Replacements in an antibody Fv against an ACT domain-containing protein from Armatimonadota

Target sequence: MTEITLPRRVVLLETDERAGLVAELTVVCAAEGISLEITTGSGHVLLTFAADDRTVERLRPGLESVPGVGRVRFYQVLPRRAPSVTPPF

Starting Fv, with each chain numbered sequentially: VH: EVQLVESGGGVVQPGGSLRLSCAASGFTSDDQDSSWIRQAPGKGLEWVSGIFDGNRKKYYRDSVKGRFTISRDNSRKTLYLQMNSLRAEDTAVYYCAREDERIPDSDALAYWGQGTTVTVSS VL: DIVMTQTPLSLPVTPGEPASISCRSNQDNEELKQLLEVEWYLQKPGQSPRLLIYKASNRYSGVPDRFSGSGAGTDFTLRISRVEAEDVGVYYCMQSLLTPITFGQGTKVDIK

Here is the predicted structure of the unmutated complex.
Amino acid sequence: MTEITLPRRVVLLETDERAGLVAELTVVCAAEGISLEITTGSGHVLLTFAADDRTVERLRPGLESVPGVGRVRFYQVLPRRAPSVTPPF
Amino acid sequence: EVQLVESGGGVVQPGGSLRLSCAASGFTSDDQDSSWIRQAPGKGLEWVSGIFDGNRKKYYRDSVKGRFTISRDNSRKTLYLQMNSLRAEDTAVYYCAREDERIPDSDALAYWGQGTTVTVSS
Amino acid sequence: DIVMTQTPLSLPVTPGEPASISCRSNQDNEELKQLLEVEWYLQKPGQSPRLLIYKASNRYSGVPDRFSGSGAGTDFTLRISRVEAEDVGVYYCMQSLLTPITFGQGTKVDIK
Repeated sequence: MTEITLPRRVVLLETDERAGLVAELTVVCAAEGISLEITTGSGHVLLTFAADDRTVERLRPGLESVPGVGRVRFYQVLPRRAPSVTPPF
Repeated sequence: EVQLVESGGGVVQPGGSLRLSCAASGFTSDDQDSSWIRQAPGKGLEWVSGIFDGNRKKYYRDSVKGRFTISRDNSRKTLYLQMNSLRAEDTAVYYCAREDERIPDSDALAYWGQGTTVTVSS
Repeated sequence: DIVMTQTPLSLPVTPGEPASISCRSNQDNEELKQLLEVEWYLQKPGQSPRLLIYKASNRYSGVPDRFSGSGAGTDFTLRISRVEAEDVGVYYCMQSLLTPITFGQGTKVDIK
């Protein structure tokens, strides 16, 4: 088995400040067996977890359907860039 | 050829109303994220409102919330901005702009209209 | 709101020479900084804005290769390797990570 690391995903959700919204997001992710980190701020929530593409596609409609959720953007976080790398130009 | 054309600008008194239209032609999709951006005389660009996720999510800058309403009629391929309770500080050229569906995971505003002028003057 | 600050605000240039424009975000949240990307636009005199660079470093279709973008986190740069007379206008950076979408103040590029 060469499967070693699932890609790290970050989901940025613009949200209302509704009570219970974060808990509902947690339930959606738990249904897919995801261990997640949550960061909240004024008007947004960040979800961080490891998952393959299939899991992300199963999560998408569930996250987007939570009442009070606005724009939802999915990112795949790449390893930190080496300190001495210069842009090629 | 893809094109966005704004219309509906004019001169109004404070407290007045205008409806801006942005007619889209040549696009294959009607549900691309779109925004209204304005530019006051001699000033920079200012985002006013956006319509996202097919028409489901509408956002406004704080200074226009409750006065402006963004909407889109897919059968007419037209984006609207209803502007009520207009103020002198709303005087600007108003552009509509939209993303390019060929650029995945980007909010970049690839297409812009030529602008329509709104003047709010006593 | 995320504030984007451009420097310089005025940039006189000699044709054939390079030019560089900086765009800096006030975002101090470490997680959001990592997600921040900017677009660059050019507004030529009397025209609508035109997309040059998306997602910090990607040239949009039809944009000459003398334009390039770089940066991450809070600091982004637009570079013109050899300025041409047709490059005159006002350059804007934009963020769309969080609403309201915000632009920098603009950098007016003009021929000396």

Every structure and outcome here is predicted by computation, and no binding has been measured.

1. What happens with heavy K57Y, K58I and L109F plus light E30P? Only K57, in CDR-H2, has steady contacts, hydrogen-bonding to the target's V69 backbone and lying against G70. The calculation strongly disfavors this mutant. It cannot be placed reliably on the target, so the cause is unclear, and the starting design remains the template.

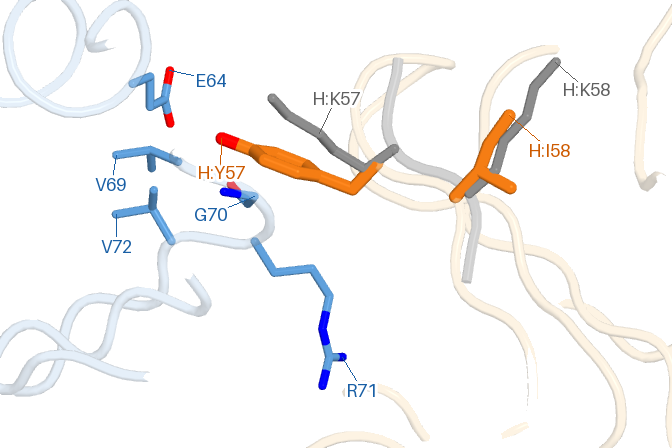
Heavy K57Y and K58I overlaid on the template's pose near target V69 to R71, with old side chains gray, new ones orange and target residues blue. Dashes in these pictures mark polar contacts in a single prediction; some don't hold up in repeat predictions, and the text doesn't count them.

2. How do heavy D30S and light E31R and Q34W fare? Light E31, in CDR-L1, hydrogen-bonds to target T39 and touches L46, while the other two have no steady partner. Predicted binding is improved, and this mutant becomes the template. R31 keeps both partners, reaches target P88 and F89, and bonds to the P88 backbone. W34 rests against target V85, P87, P88 and F89, and heavy R56 gains a salt bridge to target E64. Covering the target's nonpolar tail with large side chains probably helps, though no replacement is tested alone.

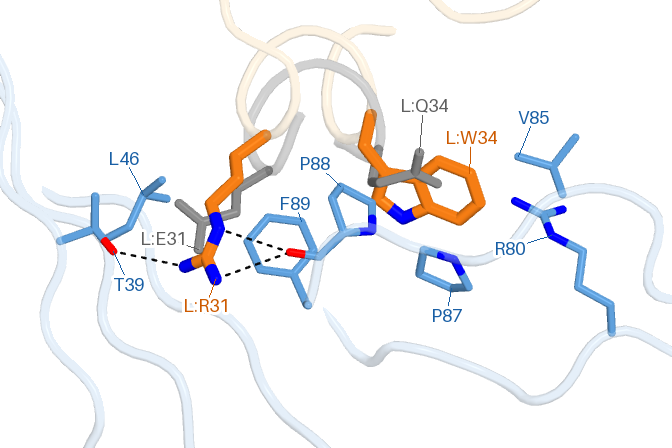
Light E31R and Q34W beside target T39, L46 and V85 to F89.

3. What about light E30D, L32V and T99I? E30 grazes target P88, L32 touches L12 and H44, and T99, in CDR-L3, bonds to E14 through both side chain and backbone. The result is a large predicted loss. The shorter V32 only brushes target H44 and L46, I99 has no hydroxyl to offer E14, and D30 lacks a steady contact. Looser packing and the missing hydrogen bond may both contribute.

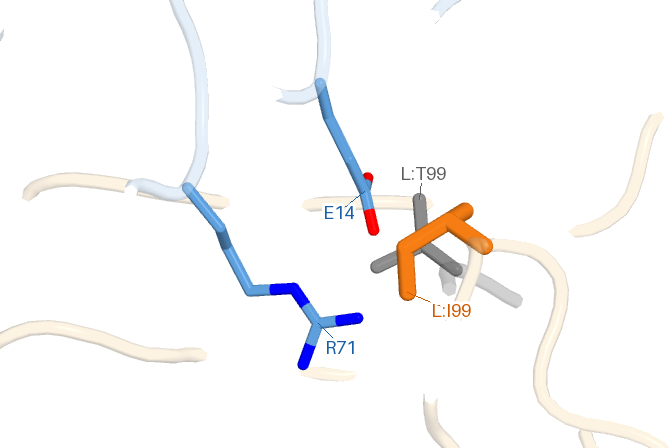
Light T99I beside target E14 and R71.

4. What comes of heavy F52Y and K57F with light W34E? In CDR-H2, F52 leans on target R71 and K57 bonds to the E64 and V69 backbones; light W34 covers the tail. Predicted binding is reduced. Y52 still meets R71, but F57 touches G70 and R71 without those bonds. E34 trades the tail for a salt bridge to target R8, apparently a poor exchange for a broad aromatic contact.

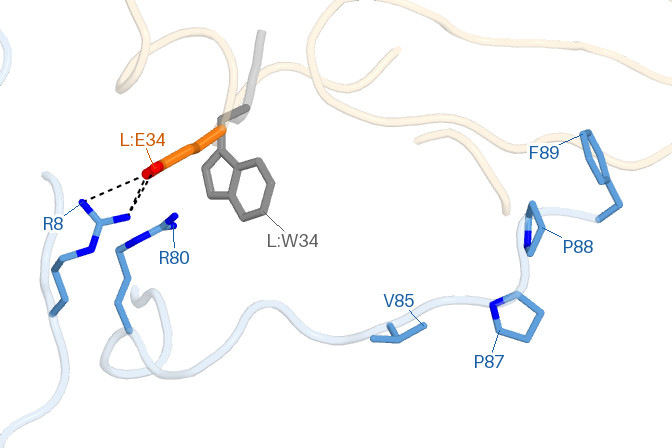
Light W34E with target R8 and V85 to F89.

5. And if W34E comes with light R31E and heavy K57Y? R31 holds target T39, L46 and the tail alongside W34, while K57 binds the backbone at E64 and V69. This is predicted to diminish binding sharply. The pose shifts, with Y57 bonding to the target's G70 backbone, E34 finding no steady partner and E31 approaching target E37. Charge repulsion and release of the tail are plausible causes.

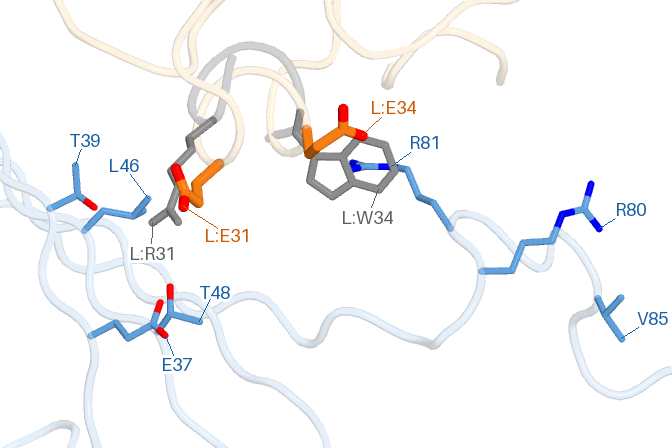
Light R31E and W34E near target E37, T39 and L46.

6. How does light R31I do alongside W34E and heavy F52Y? Again, the old light residues hold the tail and F52 meets target R71. The calculation disfavors the mutant. I31 touches target V10 and L46 but makes neither of arginine's hydrogen bonds, Y52 stays on R71, and E34 pairs with R8. All three W34E mutants lose ground, suggesting that the tryptophan matters.

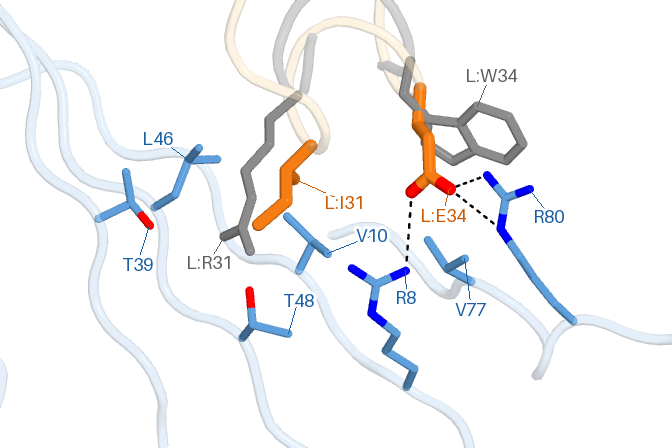
Light R31I and W34E near target R8, V10 and L46.

7. What follows from heavy F52M with light L32N and L35Y? F52 touches target R71, L32 meets L12 and H44, and L35, in CDR-L1, sits against V10, Y75 and F89. Predicted binding falls steeply, and no dependable pose emerges. A polar asparagine and a bulkier tyrosine may fit this largely hydrophobic patch poorly, but no contacts confirm it.

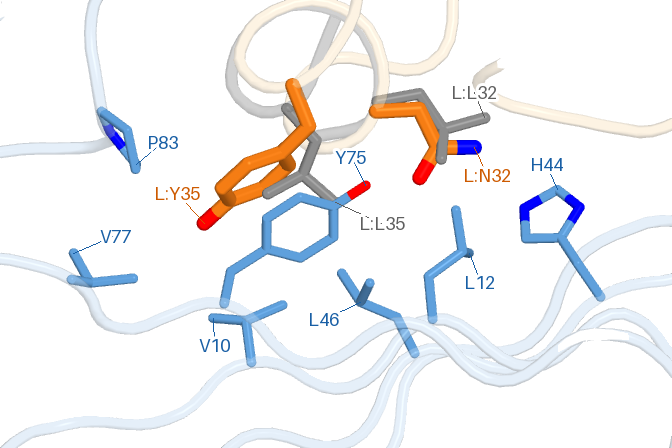
Light L35Y and L32N with target V10, L12, H44, L46 and Y75.

8. What is the effect of heavy K57H and Y59S with light S96D and L98K? K57 and Y59 bind the target's backbone at E64, V69 and R71. In CDR-L3, S96 makes backbone bonds to target R71 and R73, and L98 touches L12 and E14. There is a predicted gain, making this the template. H57 lies against G70 and R71, D96 keeps the R71 bond, S59 loses steady contact and K98 only skims the surface. Elsewhere, heavy D33 and D53 form salt bridges to target R73, and D53 bonds to the V72 backbone. The benefit may therefore be indirect, with the heavy loops settling around R73.

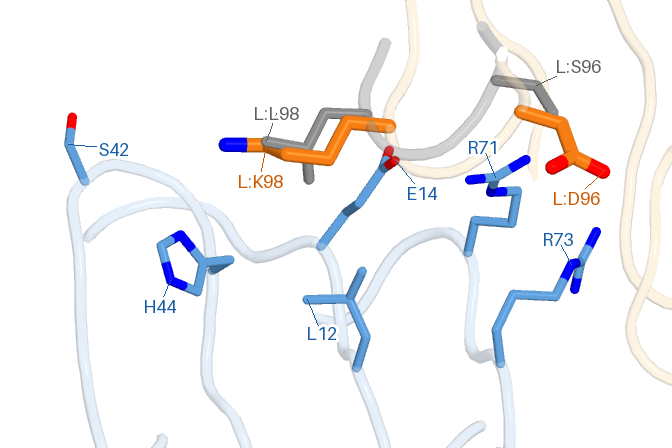
Light L98K and S96D near target L12, E14, R71 and R73.

9. Where do heavy R56N and light L35R and D96Y lead? R56, in CDR-H2, bonds to the backbones of target E64, V69 and G70; L35 occupies the hydrophobic patch and D96 bonds to R71. A large predicted loss follows. The pose moves, and although Y96 keeps its backbone bond, neither N56 nor R35 has a steady contact. Asparagine is probably too short, and arginine ill-suited to a nonpolar site.

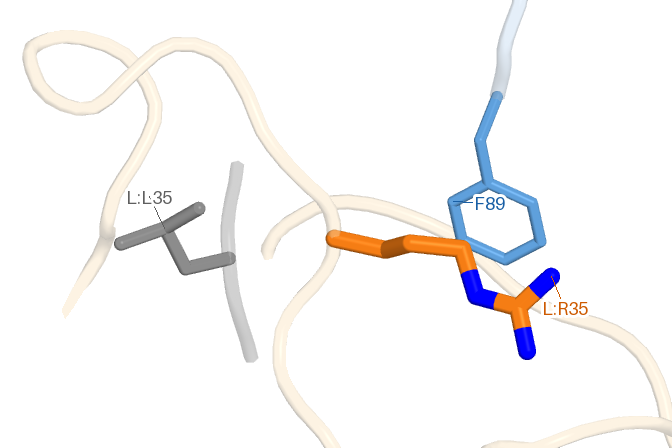
Light L35R near target F89, with the template overlaid on the mutant's pose.

10. How do heavy R56E and D105L combine with light L97S? Beyond R56's backbone bonds, D105 in CDR-H3 pairs with target R60, touches R73 and bonds to the F74 backbone. L97, in CDR-L3, touches target L12 and bonds to R71. Predicted binding is greatly reduced. E56 disengages, L105 and S97 make only glancing contacts, and heavy D33 and D53 release R73. Glutamate cannot donate arginine's hydrogen bonds, nor can leucine form a salt bridge, which likely contributes.

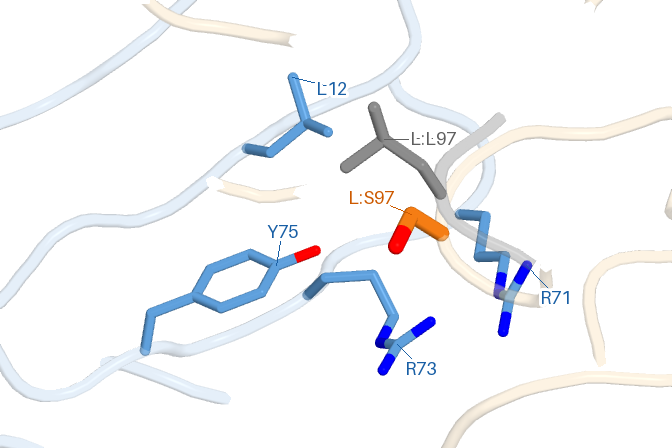
Light L97S near target L12, R71, R73 and Y75.

11. What of heavy H57Y and D107E with light L35F and L97T? H57 touches target G70 and R71, D107 in CDR-H3 bridges R71 and R73, and the leucines cover V10, L12, Y75 and F89. This mutant is heavily disfavored by the calculation. Y57 and F35 retain their partners, but T97 leaves L12 and E107 bridges only R73. Heavy D33, D53 and D105 also lose their salt bridges, suggesting a disturbed charge network.

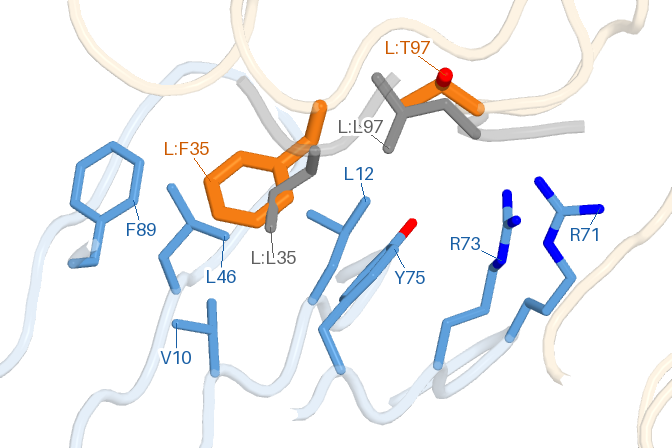
Light L35F and L97T among target V10, L12, Y75 and F89.

12. What do heavy R56I and D105Y do together with light T99E? R56 binds the target's backbone, D105 pairs with R60 and T99 bonds to E14. They are predicted to diminish binding severely, leaving no trustworthy pose. Removing two polar anchors and placing an acid near target E14 could be responsible.

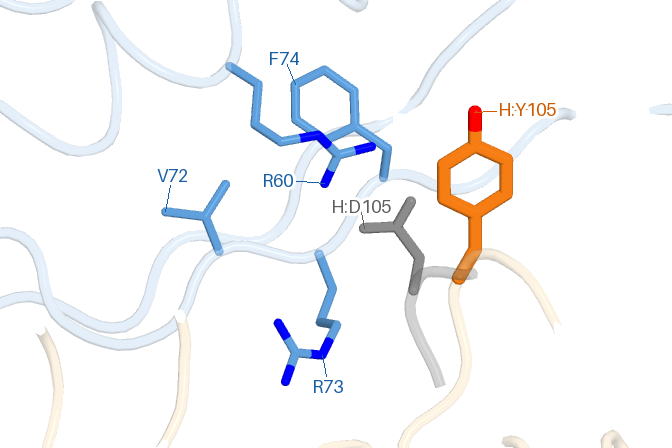
Heavy D105Y overlaid on the template's pose near target R60, R73 and F74.

13. How about heavy S106R with light R31L, D96G and L97H? S106, in CDR-H3, grazes target R73; R31 holds T39 and the tail; D96 and L97 bond to R71, with L97 also touching L12. Predicted binding drops markedly. L31 loses T39 and the P88 bond, while G96 and H97 keep their backbone bonds, H97 turning from L12 to Y75. R106 sits near target R60 and R73, and neighboring heavy D105 loses its salt bridge, so repulsion is a likely factor.

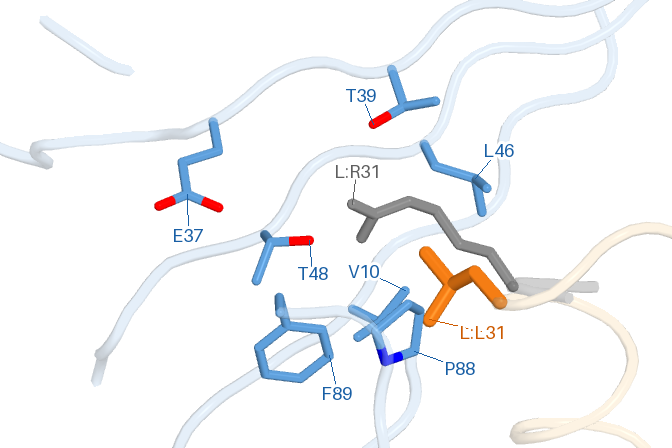
Light R31L near target T39, L46, P88 and F89.

14. What results from heavy D107E with light L35I and L97M? D107 bridges target R71 and R73, and the leucines contact V10, L12, Y75 and F89. The calculation gives a predicted loss. I35 and M97 preserve those contacts, but E107 merely touches R73, and heavy D33 and D53 lose their bridges to it. As in mutant 11, the longer acid may fit the arginine pair less well.

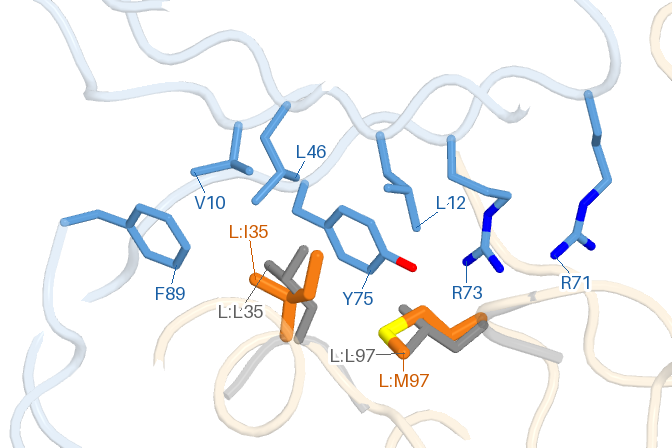
Light L35I and L97M among target V10, L12, Y75 and F89.

15. How do heavy D33G and light L35Q and K98E perform? D33, in CDR-H1, pairs with target R73, L35 fills the hydrophobic patch, and K98 skims E14 and its neighbors. Predicted binding is much reduced, and the pose is uncertain. Plausibly, deleting a salt bridge, making position 35 polar and bringing an acid toward E14 all cost something.

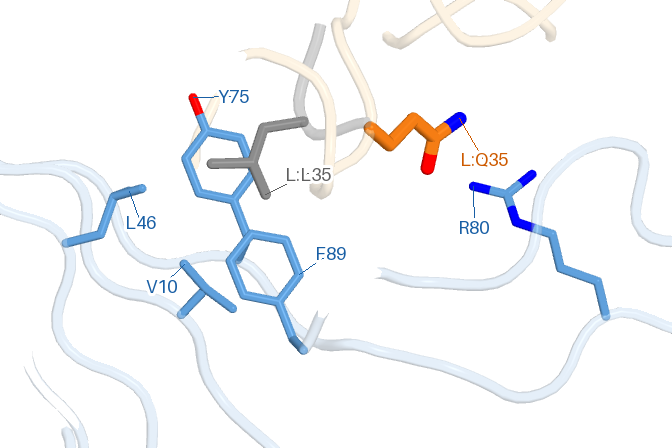
Light L35Q overlaid on the template's pose near target V10, Y75 and F89.

The best design is mutant 8, carrying heavy D30S, K57H and Y59S and light E31R, Q34W, S96D and L98K. Its interface is modelled with confidence, and its predicted binding is far better than the starting design's.

Final sequence: VH: EVQLVESGGGVVQPGGSLRLSCAASGFTSSDQDSSWIRQAPGKGLEWVSGIFDGNRHKSYRDSVKGRFTISRDNSRKTLYLQMNSLRAEDTAVYYCAREDERIPDSDALAYWGQGTTVTVSS VL: DIVMTQTPLSLPVTPGEPASISCRSNQDNERLKWLLEVEWYLQKPGQSPRLLIYKASNRYSGVPDRFSGSGAGTDFTLRISRVEAEDVGVYYCMQDLKTPITFGQGTKVDIK

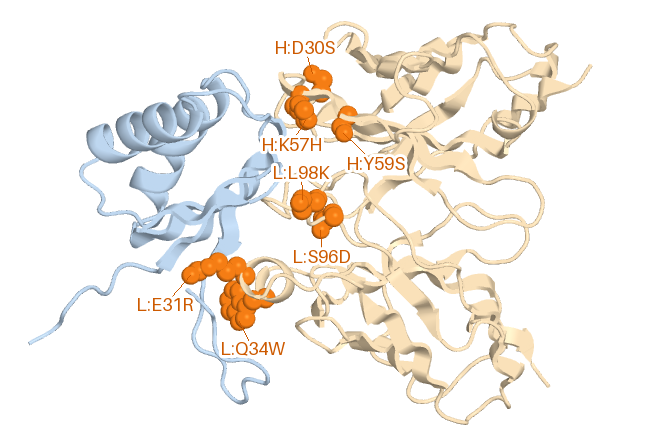
The final complex, with the target pale blue, the binder pale orange and side chains that differ from the start as orange spheres.

The predictions favor aspartates at heavy 33, 53, 105 and 107 facing the target's R60, R71 and R73, with heavy R56 bonding to the backbone nearby and heavy F52 and H57 against R71. On the light chain, they favor R31 and W34 on the target's tail, leucines at 32, 35 and 97 over its hydrophobic strand surface, and T99 bonding to E14. Because replacements came in groups, each preference is an inference. The calculations argue against polar residues in the leucine positions, acids at light 31 and 34, positive charge at heavy 106, and lengthening heavy D107 to glutamate.